The starting design is an antibody Fv that sits across several helices and loops of its target, a DUF3775 domain-containing protein from Hyphomicrobiales.

Target: MLTLDPGKVCRIVARARALDTGRPENFPEDRARRELLEIIRTLNEREQVELVALCWVGRRTYAPEEWEEALSEARAAHSERTAEYLAGLPLLADCLEGGLARFGQGCSGFEDGNL

Starting design: VH: EVQLVQSGPELKKPGASVKVSCKASGYLSKGDYMNWVRQAPGQGLEWMGWISISNGQPTYADDFKGRFVFSLDTSVSTAYLQISSLKAEDTAVYYCERSQDGLNWGQGTLVTVSS VL: DIQVTQSPSSLSASVGDRVTITCITSTDKDAFLNWYQQKPGKVPKLLISGGFFRHPGVPSRFSGSGSGTDFTLTISSLQPEDVATYYCLQISRSTSTFGQGTKVEIK

Structure prediction before any mutation:
């Protein structure tokens, strides 16, 4: 069962969406990605593992009823570079929101002020 | 969970057009992209571009800007690749692939262009 | 456009050998790189995501390493079923580029 705080997930979603929406031509893309990476690094190992599994559920690699299997595989793949993996995933925001929705959750209560 | 089924092989003459379909058996989420990949006989894989499921906006690799058009019909969960003014060098297997998990490849569609 | 140089183009090794395949990219700006295996007559299969993250179900003898512009796929002990062509794919927000492929054979 998902134990990761939805507020933490939604902060990451908001940062990842800012990266996806484009910026003025002069805005450094690597700074935005670095900020996302730093936010993910504030999570402990269990939280990072859950975030990976949640992303896999959101992109339908696993069904929600396969959550324990997704967790087991994410834990087996975990390393000190897991945050780099997550920060580099294309469409991270969509995967995480999709994963939350499959558990009956969403980010509507965390709009504005979460960033 | 998602299976991609492509249309059957095509035999065309130079100058003709072809439309390859890629139907998803499951639900396509708003966060997905459909990639198109080409493999000429005996050659490597070439990324052609992708189309966003959420808004239908295509992105093409440089070598595929022009005669190649991606489109969607979300009412039937189907992506299309249209190739106009066919040339002999367009002879290849064309794959669709759902973004981000790498496990959802269509079976490939052989397009043969010969006089 | 991003260029990806994959080496070697082919290799032949014995069962049990350690095999390494390298991809070098022209930019480190978008350093998300996947490794795929394609067996003859089959569709490609994802092995490694993001340069180092082994995809679920992939045997542990496959590993990825590297970052920035230099990435390596390693098969720690080559098995007969590993005969295939291997590709890297660099993924960015706007484009993607496959390496040229490495054909792996058993001698």
């Amino acid at each position: 069962m998902l134990t990761l705080d939805p507020g933490k997930v939604c902060r990451i979603v908001a940062r990842a969406r800012a990266l996806d929406t484009g910026r003025p031509e002069n805005f450094p893309e690597d700074r935005a990605r670095r900020e996302l990476l730093e936010i993910i690094r504030t999570l402990n190992e269990r939280e990072q593992v859950e975030l990976v599994a949640l992303c896999w559920v959101g992109r339908r690699t696993y069904a929600p009823e396969e959550w324990e299997e997704a967790l087991s595989e994410a834990r087996a793949a975990h390393s000190e570079r897991t945050a780099e993996y997550l920060a580099g995933l294309p469409l991270l925001a969509d995967c995480l929101e999709g994963g939350l929705a499959r558990f009956g959750q969403g980010c509507s209560g965390f709009e504005d002020g979460n960033l | 969970e998602v299976q991609l089924v492509q249309s059957g092989p095509e035999l065309k003459k130079p100058g003709a057009s072809v439309k390859v379909s890629c139907k998803a058996s499951g639900y396509l989420s708003k966060g997905d992209y459909m990639n198109w990949v080409r493999q000429a006989p005996g050659q490597g894989l070439e990324w052609m571009g992708w189309i966003s499921i959420s808004n239908g906006q295509p992105t093409y690799a440089d070598d595929f800007k022009g005669r190649f058009v991606f489109s969607l019909d979300t009412s039937v969960s189907t992506a299309y690749l249209q190739i106009s003014s066919l040339k002999a060098e367009d002879t290849a297997v064309y794959y669709c692939e759902r973004s981000q998990d790498g496990l959802n490849w269509g079976q490939g569609t052989l397009v043969t262009v010969s006089s | 456009d991003i260029q990806v140089t994959q080496s070697p183009s082919s290799l032949s090794a014995s069962v049990g050998d350690r095999v390494t395949i390298t991809c070098i990219t022209s930019t480190d700006k978008d350093a998300f790189l996947n490794w795929y295996q394609q067996k003859p007559g089959k569709v490609p299969k994802l092995l490694i995501s993001g340069g180092f993250f082994r995809h679920p179900g992939v045997p542990s003898r496959f590993s990825g390493s590297g970052s920035g512009t230099d990435f390596t796929l390693t098969i720690s002990s080559l098995q007969p079923e590993d005969v295939a062509t291997y590709y890297c794919l660099q993924i960015s927000r706007s484009t993607s580029t496959f390496g040229q492929g490495t054909k792996v054979e058993i001698k």

Numbering runs sequentially along each chain, following no antibody scheme. Light-chain Phe52, Phe53 and Pro56, in CDR-L2, lie against a surface that includes target Trp56 and Tyr85. Light-chain Phe32 rests near target Pro90, and light-chain Arg93 pairs with target Glu29. The heavy chain reaches target Arg59, Arg60 and Leu91.

Nothing here is measured in a lab: structures and outcomes alike come from computational prediction. Each step starts from the best design so far and is compared with it.

Is light-chain p.His55Glu, in CDR-L2, likely to harm binding?

Prediction: No, it is likely beneficial. Histidine only grazes target Arg59 and Thr61, whereas glutamate forms a salt bridge with Arg59. The binder shifts, separating heavy-chain Glu1 from target Arg102 and light-chain Pro56 from target Glu73, but the new charge pair plausibly outweighs those losses. The mutation is carried forward.

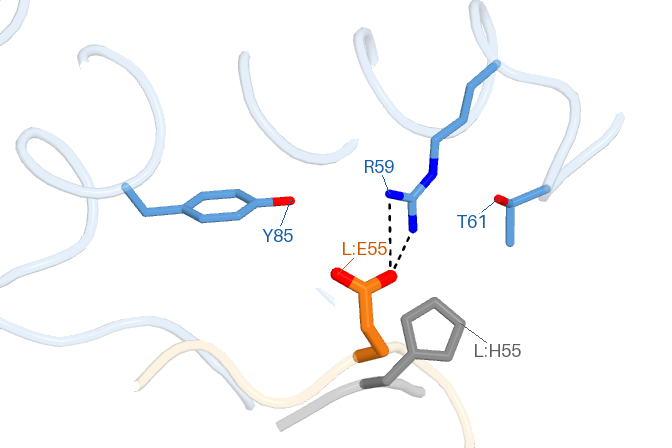
Light-chain p.His55Glu beside target Arg59, Thr61 and Tyr85, with the old side chain gray, the new one orange and target residues blue. The close-ups each come from a single predicted structure, whose polar contacts are dashed; the text goes by what most predictions agree on, which may be fewer bonds.

Does combining heavy-chain p.Tyr33His with light-chain p.Phe32Tyr and p.Phe53Ile strengthen the hold on the target?

Prediction: No, binding gets much weaker. Heavy-chain position 33, in CDR-H1, loses a faint touch on target Arg23, while light-chain Tyr32, in CDR-L1, keeps phenylalanine's contacts. Light-chain Phe53 spans target Val52, Trp56, Ala77 and Tyr85, but isoleucine reaches only Tyr85. That lost packing is a suspect, though the mutations share the result. None is kept.

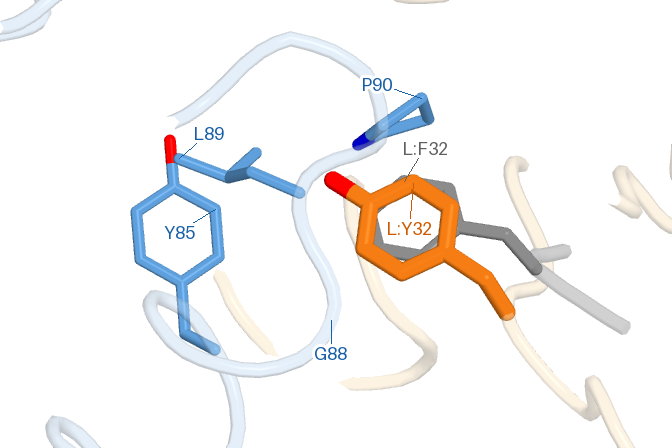
Light-chain p.Phe32Tyr beside target Tyr85, Gly88, Leu89 and Pro90.

Is heavy-chain p.Trp50Lys with light-chain p.Phe53Trp and p.Ile91Asp affinity-enhancing, affinity-reducing or affinity-neutral?

Prediction: Affinity-neutral. Light-chain Trp53, another large aromatic, retains phenylalanine's partners and adds target Thr82, and Asp91 in CDR-L3 brushes target Pro90. On the heavy chain, position 50 in CDR-H2 lets go of target Arg23 and Leu103 leaves target Arg59, while Glu1 gains salt bridges to target Arg60 and Arg102. Gains and losses may cancel, and the set is dropped.

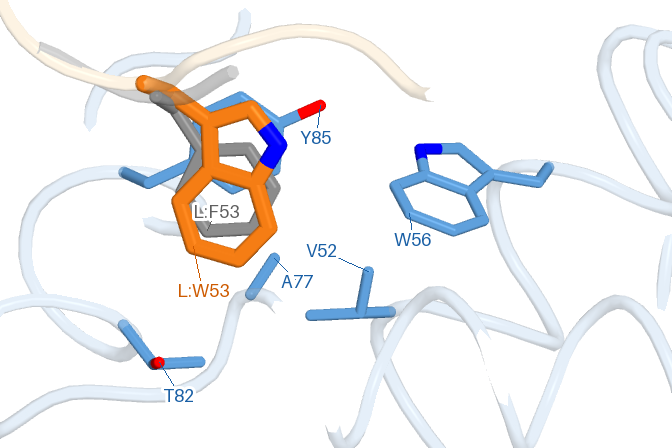
Light-chain p.Phe53Trp among target Val52, Trp56, Ala77, Thr82 and Tyr85.

Is light-chain p.Asp30Tyr, in CDR-L1, likely to be harmful to binding?

Prediction: No, it is likely neutral. Aspartate skims target Phe27, Pro28, Glu29 and Arg33; tyrosine settles against Glu29. Removing a negative charge near a glutamate sounds helpful, yet brings no clear gain, perhaps because this position is so loosely engaged. Aspartate stays.

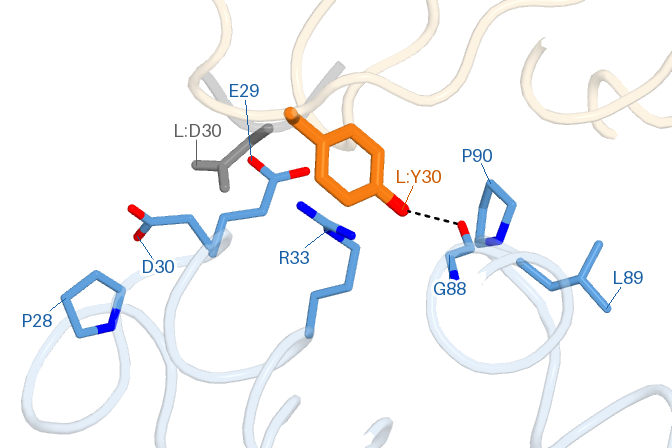
Light-chain p.Asp30Tyr near target Pro28, Glu29, Asp30 and Arg33.

Do light-chain p.Asp30Leu, p.Phe53Asn and p.Arg54Ile together tighten binding?

Prediction: No, binding gets far weaker. The complex has no reliable arrangement, so new contacts cannot be read. Light-chain Asp30 and Arg54 are only marginal contacts beforehand, the latter with target Ala77. A small polar amide seems a poor substitute for the well-packed Phe53 ring, but its share is not isolated. All are discarded.

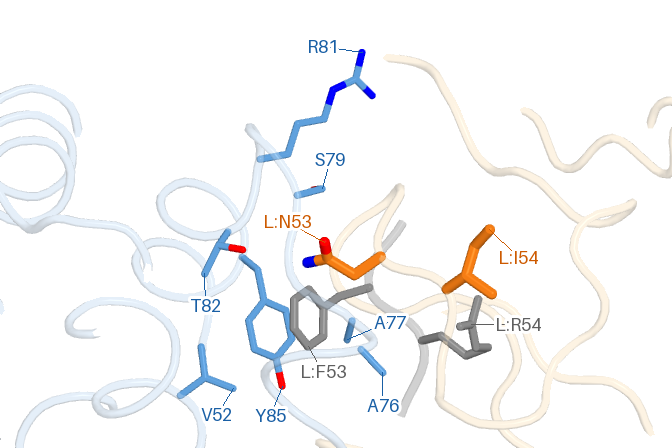
Light-chain p.Phe53Asn and p.Arg54Ile near target Val52, Ala77, Arg81 and Tyr85.

How would you categorise the effect of light-chain p.Phe53Ile alone on affinity?

Prediction: Affinity-reducing. Isoleucine again holds target Tyr85 but loses Val52, Trp56 and Ala77. Both side chains are hydrophobic, so the site appears to need the reach and flat face of a large ring as well. Phenylalanine stays.

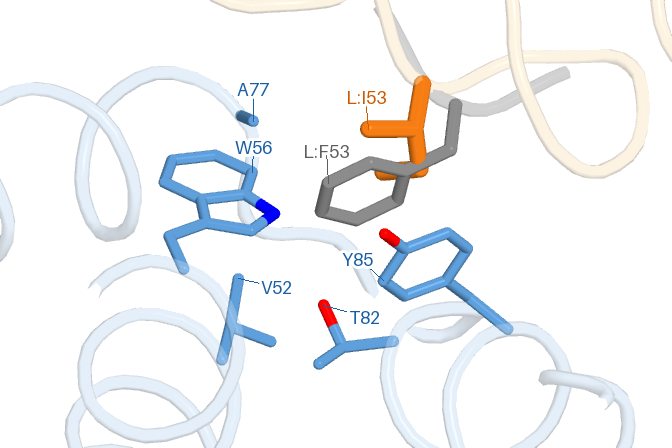
Light-chain p.Phe53Ile among target Val52, Trp56, Ala77, Thr82 and Tyr85.

Are light-chain p.Phe32Met, p.Phe52Gln and p.Arg93Val together likely to harm binding?

Prediction: Yes, likely very harmful. No dependable pose emerges. In the best design so far, light-chain Phe32 covers target Gly88, Leu89 and Pro90, Phe52 lies on target Arg81, Glu84 and Tyr85, and Arg93 in CDR-L3 grazes target Arg23 and Pro24. Swapping both rings for flexible chains may remove too much support. The set is rejected.

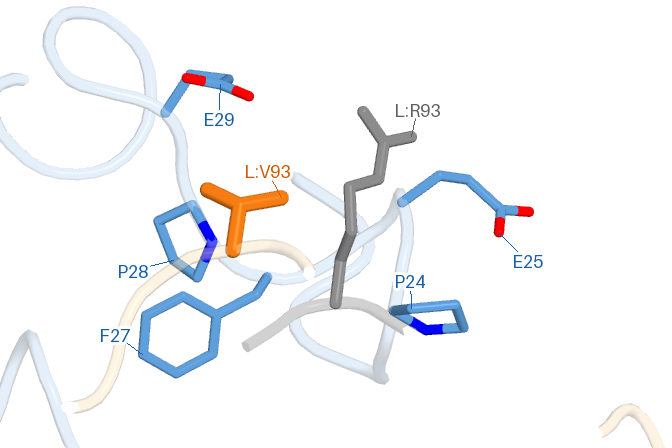
Light-chain p.Arg93Val near target Pro24, Glu25, Phe27, Pro28 and Glu29.

Does light-chain p.Ser92Leu, in CDR-L3, strengthen the binder's grip?

Prediction: No, binding stays roughly where it was. Serine just reaches target Phe27, and leucine finds no lasting partner. Extra hydrophobic bulk presumably earns nothing without a surface to bury it against. Serine remains.

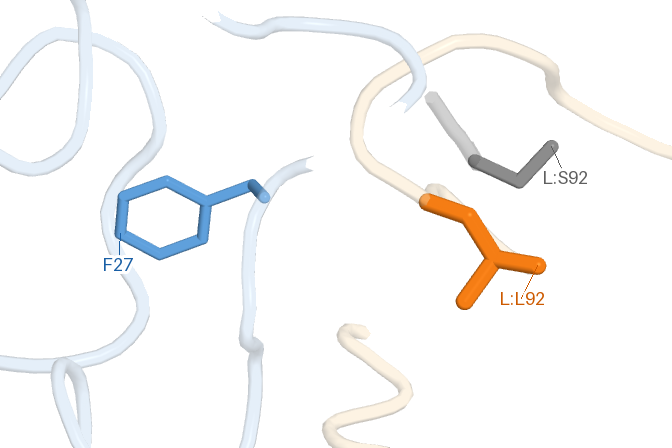
Light-chain p.Ser92Leu near target Phe27.

Is light-chain p.Phe52Gln by itself affinity-enhancing, affinity-reducing or affinity-neutral?

Prediction: Affinity-reducing. Glutamine still lies against target Arg81 and gains a hydrogen bond to Ser79, but gives up Glu84 and Tyr85 as the binder moves. An exposed hydrogen bond competes with water, which may be why it cannot replace the ring's broad packing. The mutation is dropped.

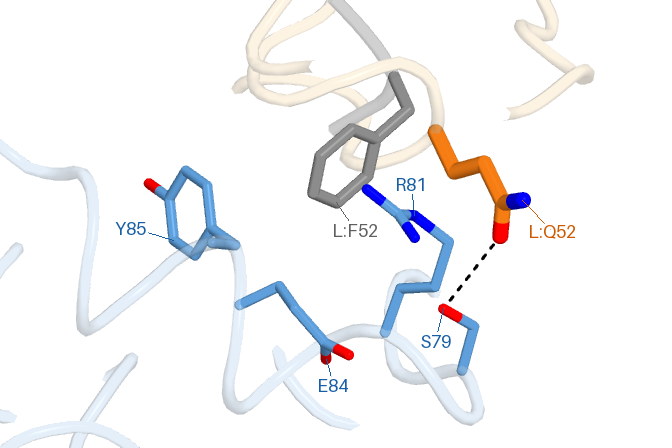
Light-chain p.Phe52Gln beside target Ser79, Arg81, Glu84 and Tyr85.

Is binding likely to suffer from heavy-chain p.Tyr33Asp and p.Asp101Asn with light-chain p.Arg93Ala?

Prediction: Yes, they are likely harmful. Heavy-chain Asp33 turns a slight contact with target Arg23 into a salt bridge, while Asn101 in CDR-H3 loses aspartate's tenuous contact with target Arg59. Light-chain Ala93 grazes target Arg23 and Pro24 just as arginine does. These contacts do not readily explain the decline, and nothing is kept.

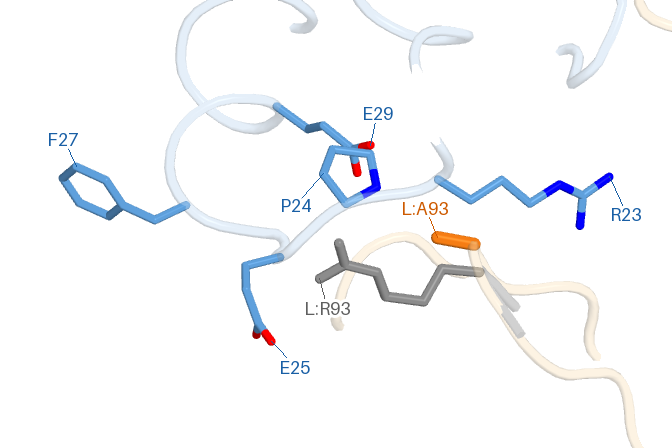
Light-chain p.Arg93Ala near target Arg23, Pro24, Glu25, Phe27 and Glu29.

Does light-chain p.Asp30Phe improve the hold on the target?

Prediction: No, binding is about unchanged. Of aspartate's loose contacts, phenylalanine retains only a brush with target Arg33. As with tyrosine, a ring here offers no evident advantage by itself, so aspartate stays.

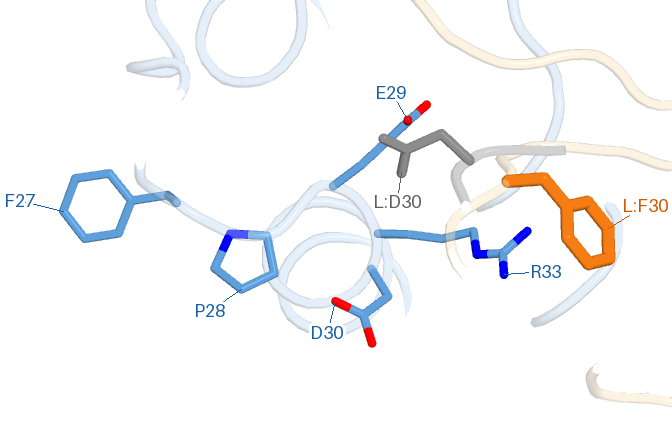
Light-chain p.Asp30Phe near target Phe27, Pro28, Glu29, Asp30 and Arg33.

Where do light-chain p.Asp30Ser, p.Phe32Tyr and p.Ile91Tyr fall: affinity-enhancing, affinity-reducing or affinity-neutral?

Prediction: Affinity-neutral. The binder repositions, and light-chain Ser30 makes no stable contact. Tyr32 keeps target Gly88 but trades Leu89 and Pro90 for Arg33. Light-chain Tyr91 hydrogen-bonds to the Gly88 backbone, where isoleucine has no partner, while Phe53 slips off target Val52. The exchange seems even and is not adopted.

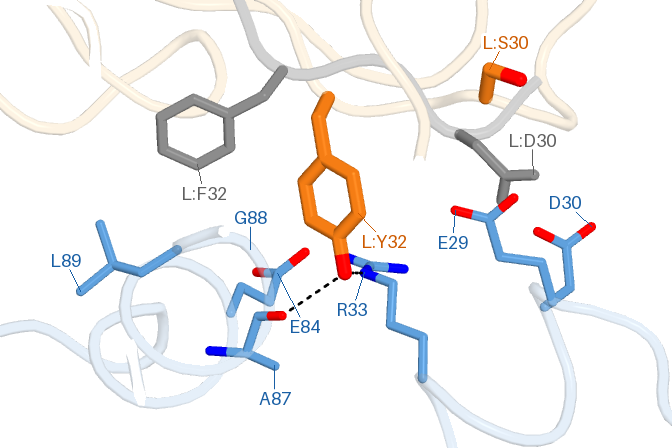
Light-chain p.Phe32Tyr and p.Asp30Ser near target Glu29, Arg33, Gly88 and Leu89.

Is heavy-chain p.Tyr33Asp with light-chain p.Phe53Met and p.Pro56Met likely to damage binding?

Prediction: Yes, likely severely. This time heavy-chain Asp33 makes no salt bridge or other steady contact. Light-chain Met53 keeps target Trp56, Ala77 and Tyr85 but loses Val52. Light-chain Met56 keeps target Tyr62 but exchanges Trp56 for Thr61. Replacing rigid rings with flexible chains may loosen CDR-L2, although no single mutation can be blamed. All are discarded.

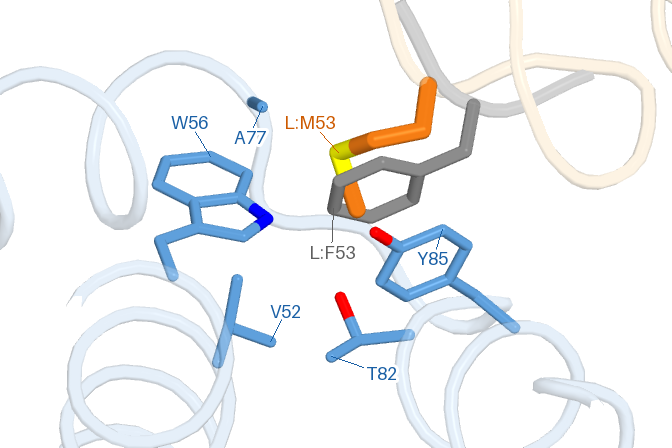
Light-chain p.Phe53Met among target Val52, Trp56, Ala77, Thr82 and Tyr85.

Does heavy-chain p.Ser99Trp with light-chain p.Phe53His and p.Pro56Ile make binding stronger?

Prediction: No, it gets much weaker. The binder cannot be placed with confidence. Heavy-chain Ser99, in CDR-H3, starts out just touching target Leu91, and tryptophan might crowd that spot. Histidine is smaller and more polar than phenylalanine, and isoleucine removes the proline that rests on target Trp56 and Tyr62. Any of these could contribute, and none goes forward.

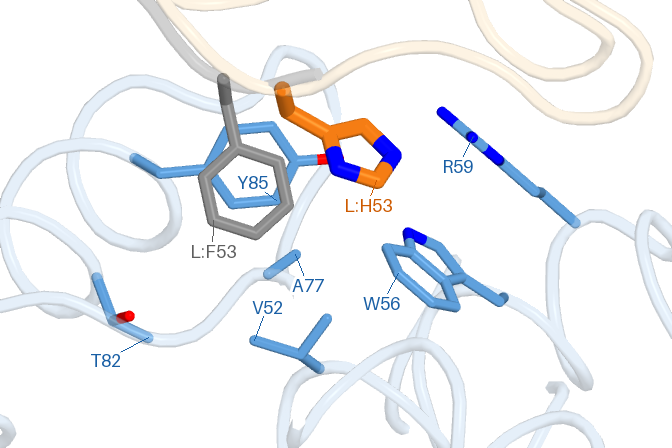
Light-chain p.Phe53His near target Val52, Trp56, Arg59, Ala77 and Tyr85.

How would you classify the combined effect of light-chain p.Ser49Val, p.Phe52Asp and p.Ser94Ala on affinity?

Prediction: Strongly affinity-reducing. Light-chain framework position 49 still meets target Tyr85, and position 94 in CDR-L3 has no stable partner either way. Asp52 gains a salt bridge to target Arg81 but abandons the ring's packing, including on Glu84 and Tyr85. This echoes the glutamine result, suggesting that a polar link is poor compensation here. The set is dropped.

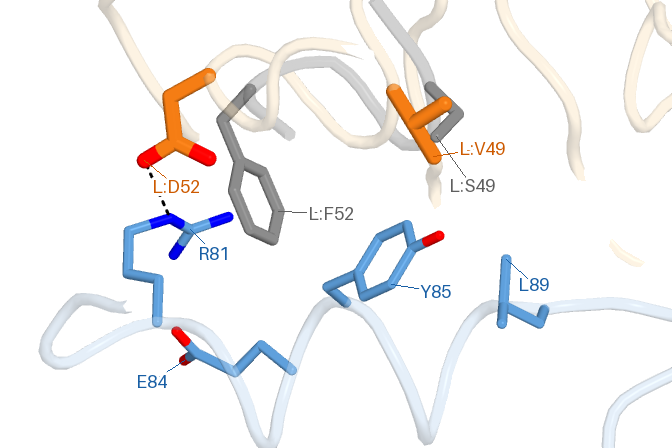
Light-chain p.Phe52Asp and p.Ser49Val beside target Arg81, Glu84, Tyr85 and Leu89.

Are light-chain p.Asp30Asn, p.Glu55Met and p.Pro56Ser likely to hurt binding?

Prediction: Yes, likely by a wide margin. Light-chain Asn30 and Ser56 gain hydrogen bonds to target Arg33 and Glu73, respectively. However, uncharged Met55 forfeits the salt bridge to target Arg59, and proline's packing on target Trp56 and Tyr62 disappears. Heavy-chain Leu103 also leaves Arg59. The losses apparently dominate, and the best design so far stands.

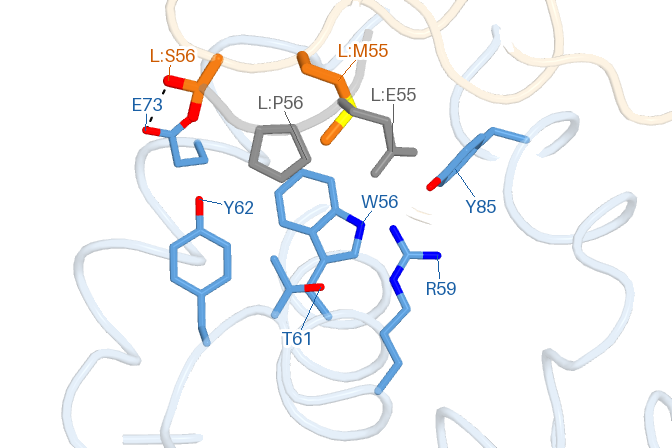
Light-chain p.Pro56Ser and p.Glu55Met near target Trp56, Arg59, Tyr62 and Glu73.

Do light-chain p.Asp30Tyr, p.Phe32Tyr and p.Thr95Pro together strengthen the hold on the target?

Prediction: Yes, they strengthen binding. Light-chain Tyr30 lies against the target's Asp30, and Tyr32 keeps only target Gly88. Pro95, like the threonine it replaces, has no steady partner, though it may stiffen CDR-L3. The binder shifts, and light-chain Phe53 loses target Val52. Meanwhile heavy-chain Tyr33 hydrogen-bonds to target Asp20 and packs against Gly22, and heavy-chain Trp50 meets target Glu25.

This added heavy-chain contact may explain the gain. Tyr30 alone is predicted to be neutral and the other mutations are never isolated, so credit belongs to the combination, which is carried forward.

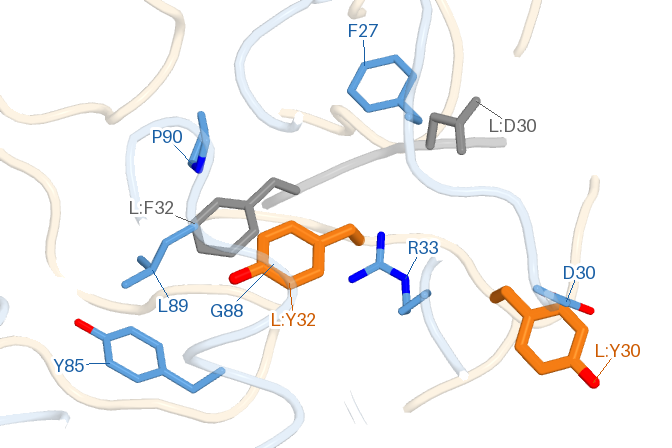
Light-chain p.Phe32Tyr and p.Asp30Tyr near target Phe27, Asp30, Arg33, Gly88 and Pro90.

The overall best design carries light-chain p.Asp30Tyr, p.Phe32Tyr, p.His55Glu and p.Thr95Pro. It is predicted to bind far better than the starting design, with moderate confidence in the modelled interface.

Final design: VH: EVQLVQSGPELKKPGASVKVSCKASGYLSKGDYMNWVRQAPGQGLEWMGWISISNGQPTYADDFKGRFVFSLDTSVSTAYLQISSLKAEDTAVYYCERSQDGLNWGQGTLVTVSS VL: DIQVTQSPSSLSASVGDRVTITCITSTDKYAYLNWYQQKPGKVPKLLISGGFFREPGVPSRFSGSGSGTDFTLTISSLQPEDVATYYCLQISRSPSTFGQGTKVEIK

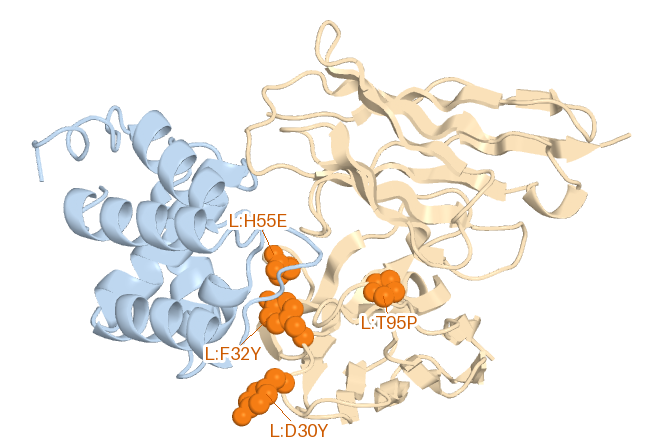
The final complex, with the target pale blue, the binder pale orange and side chains that differ from the start as orange spheres.

So what does this target want from a binder? The predictions favor an interface anchored by light-chain CDR-L2. Position 52 suits phenylalanine, lying across target Arg81, Glu84 and Tyr85. Position 53 suits a large, hydrophobic aromatic against target Trp56, Ala77 and Tyr85: phenylalanine, or possibly tryptophan. Glutamate at 55 complements target Arg59. Proline at 56 fits target Trp56 and Tyr62, though it is only ever replaced alongside other mutations.

Around that anchor, the predictions favor light-chain Tyr30, Tyr32 and Pro95 as a set. In the resulting pose, heavy-chain Tyr33 and Trp50 cover the target loop from Asp20 to Glu25, and CDR-H3 packs against target Leu91, with heavy-chain Arg98 pairing with target Asp94.

The predictions argue against smaller or polar replacements for the CDR-L2 phenylalanines, and against trading ring packing for an isolated hydrogen bond or salt bridge. Simply adding bulk at light-chain position 30 or 92 offers no expected gain.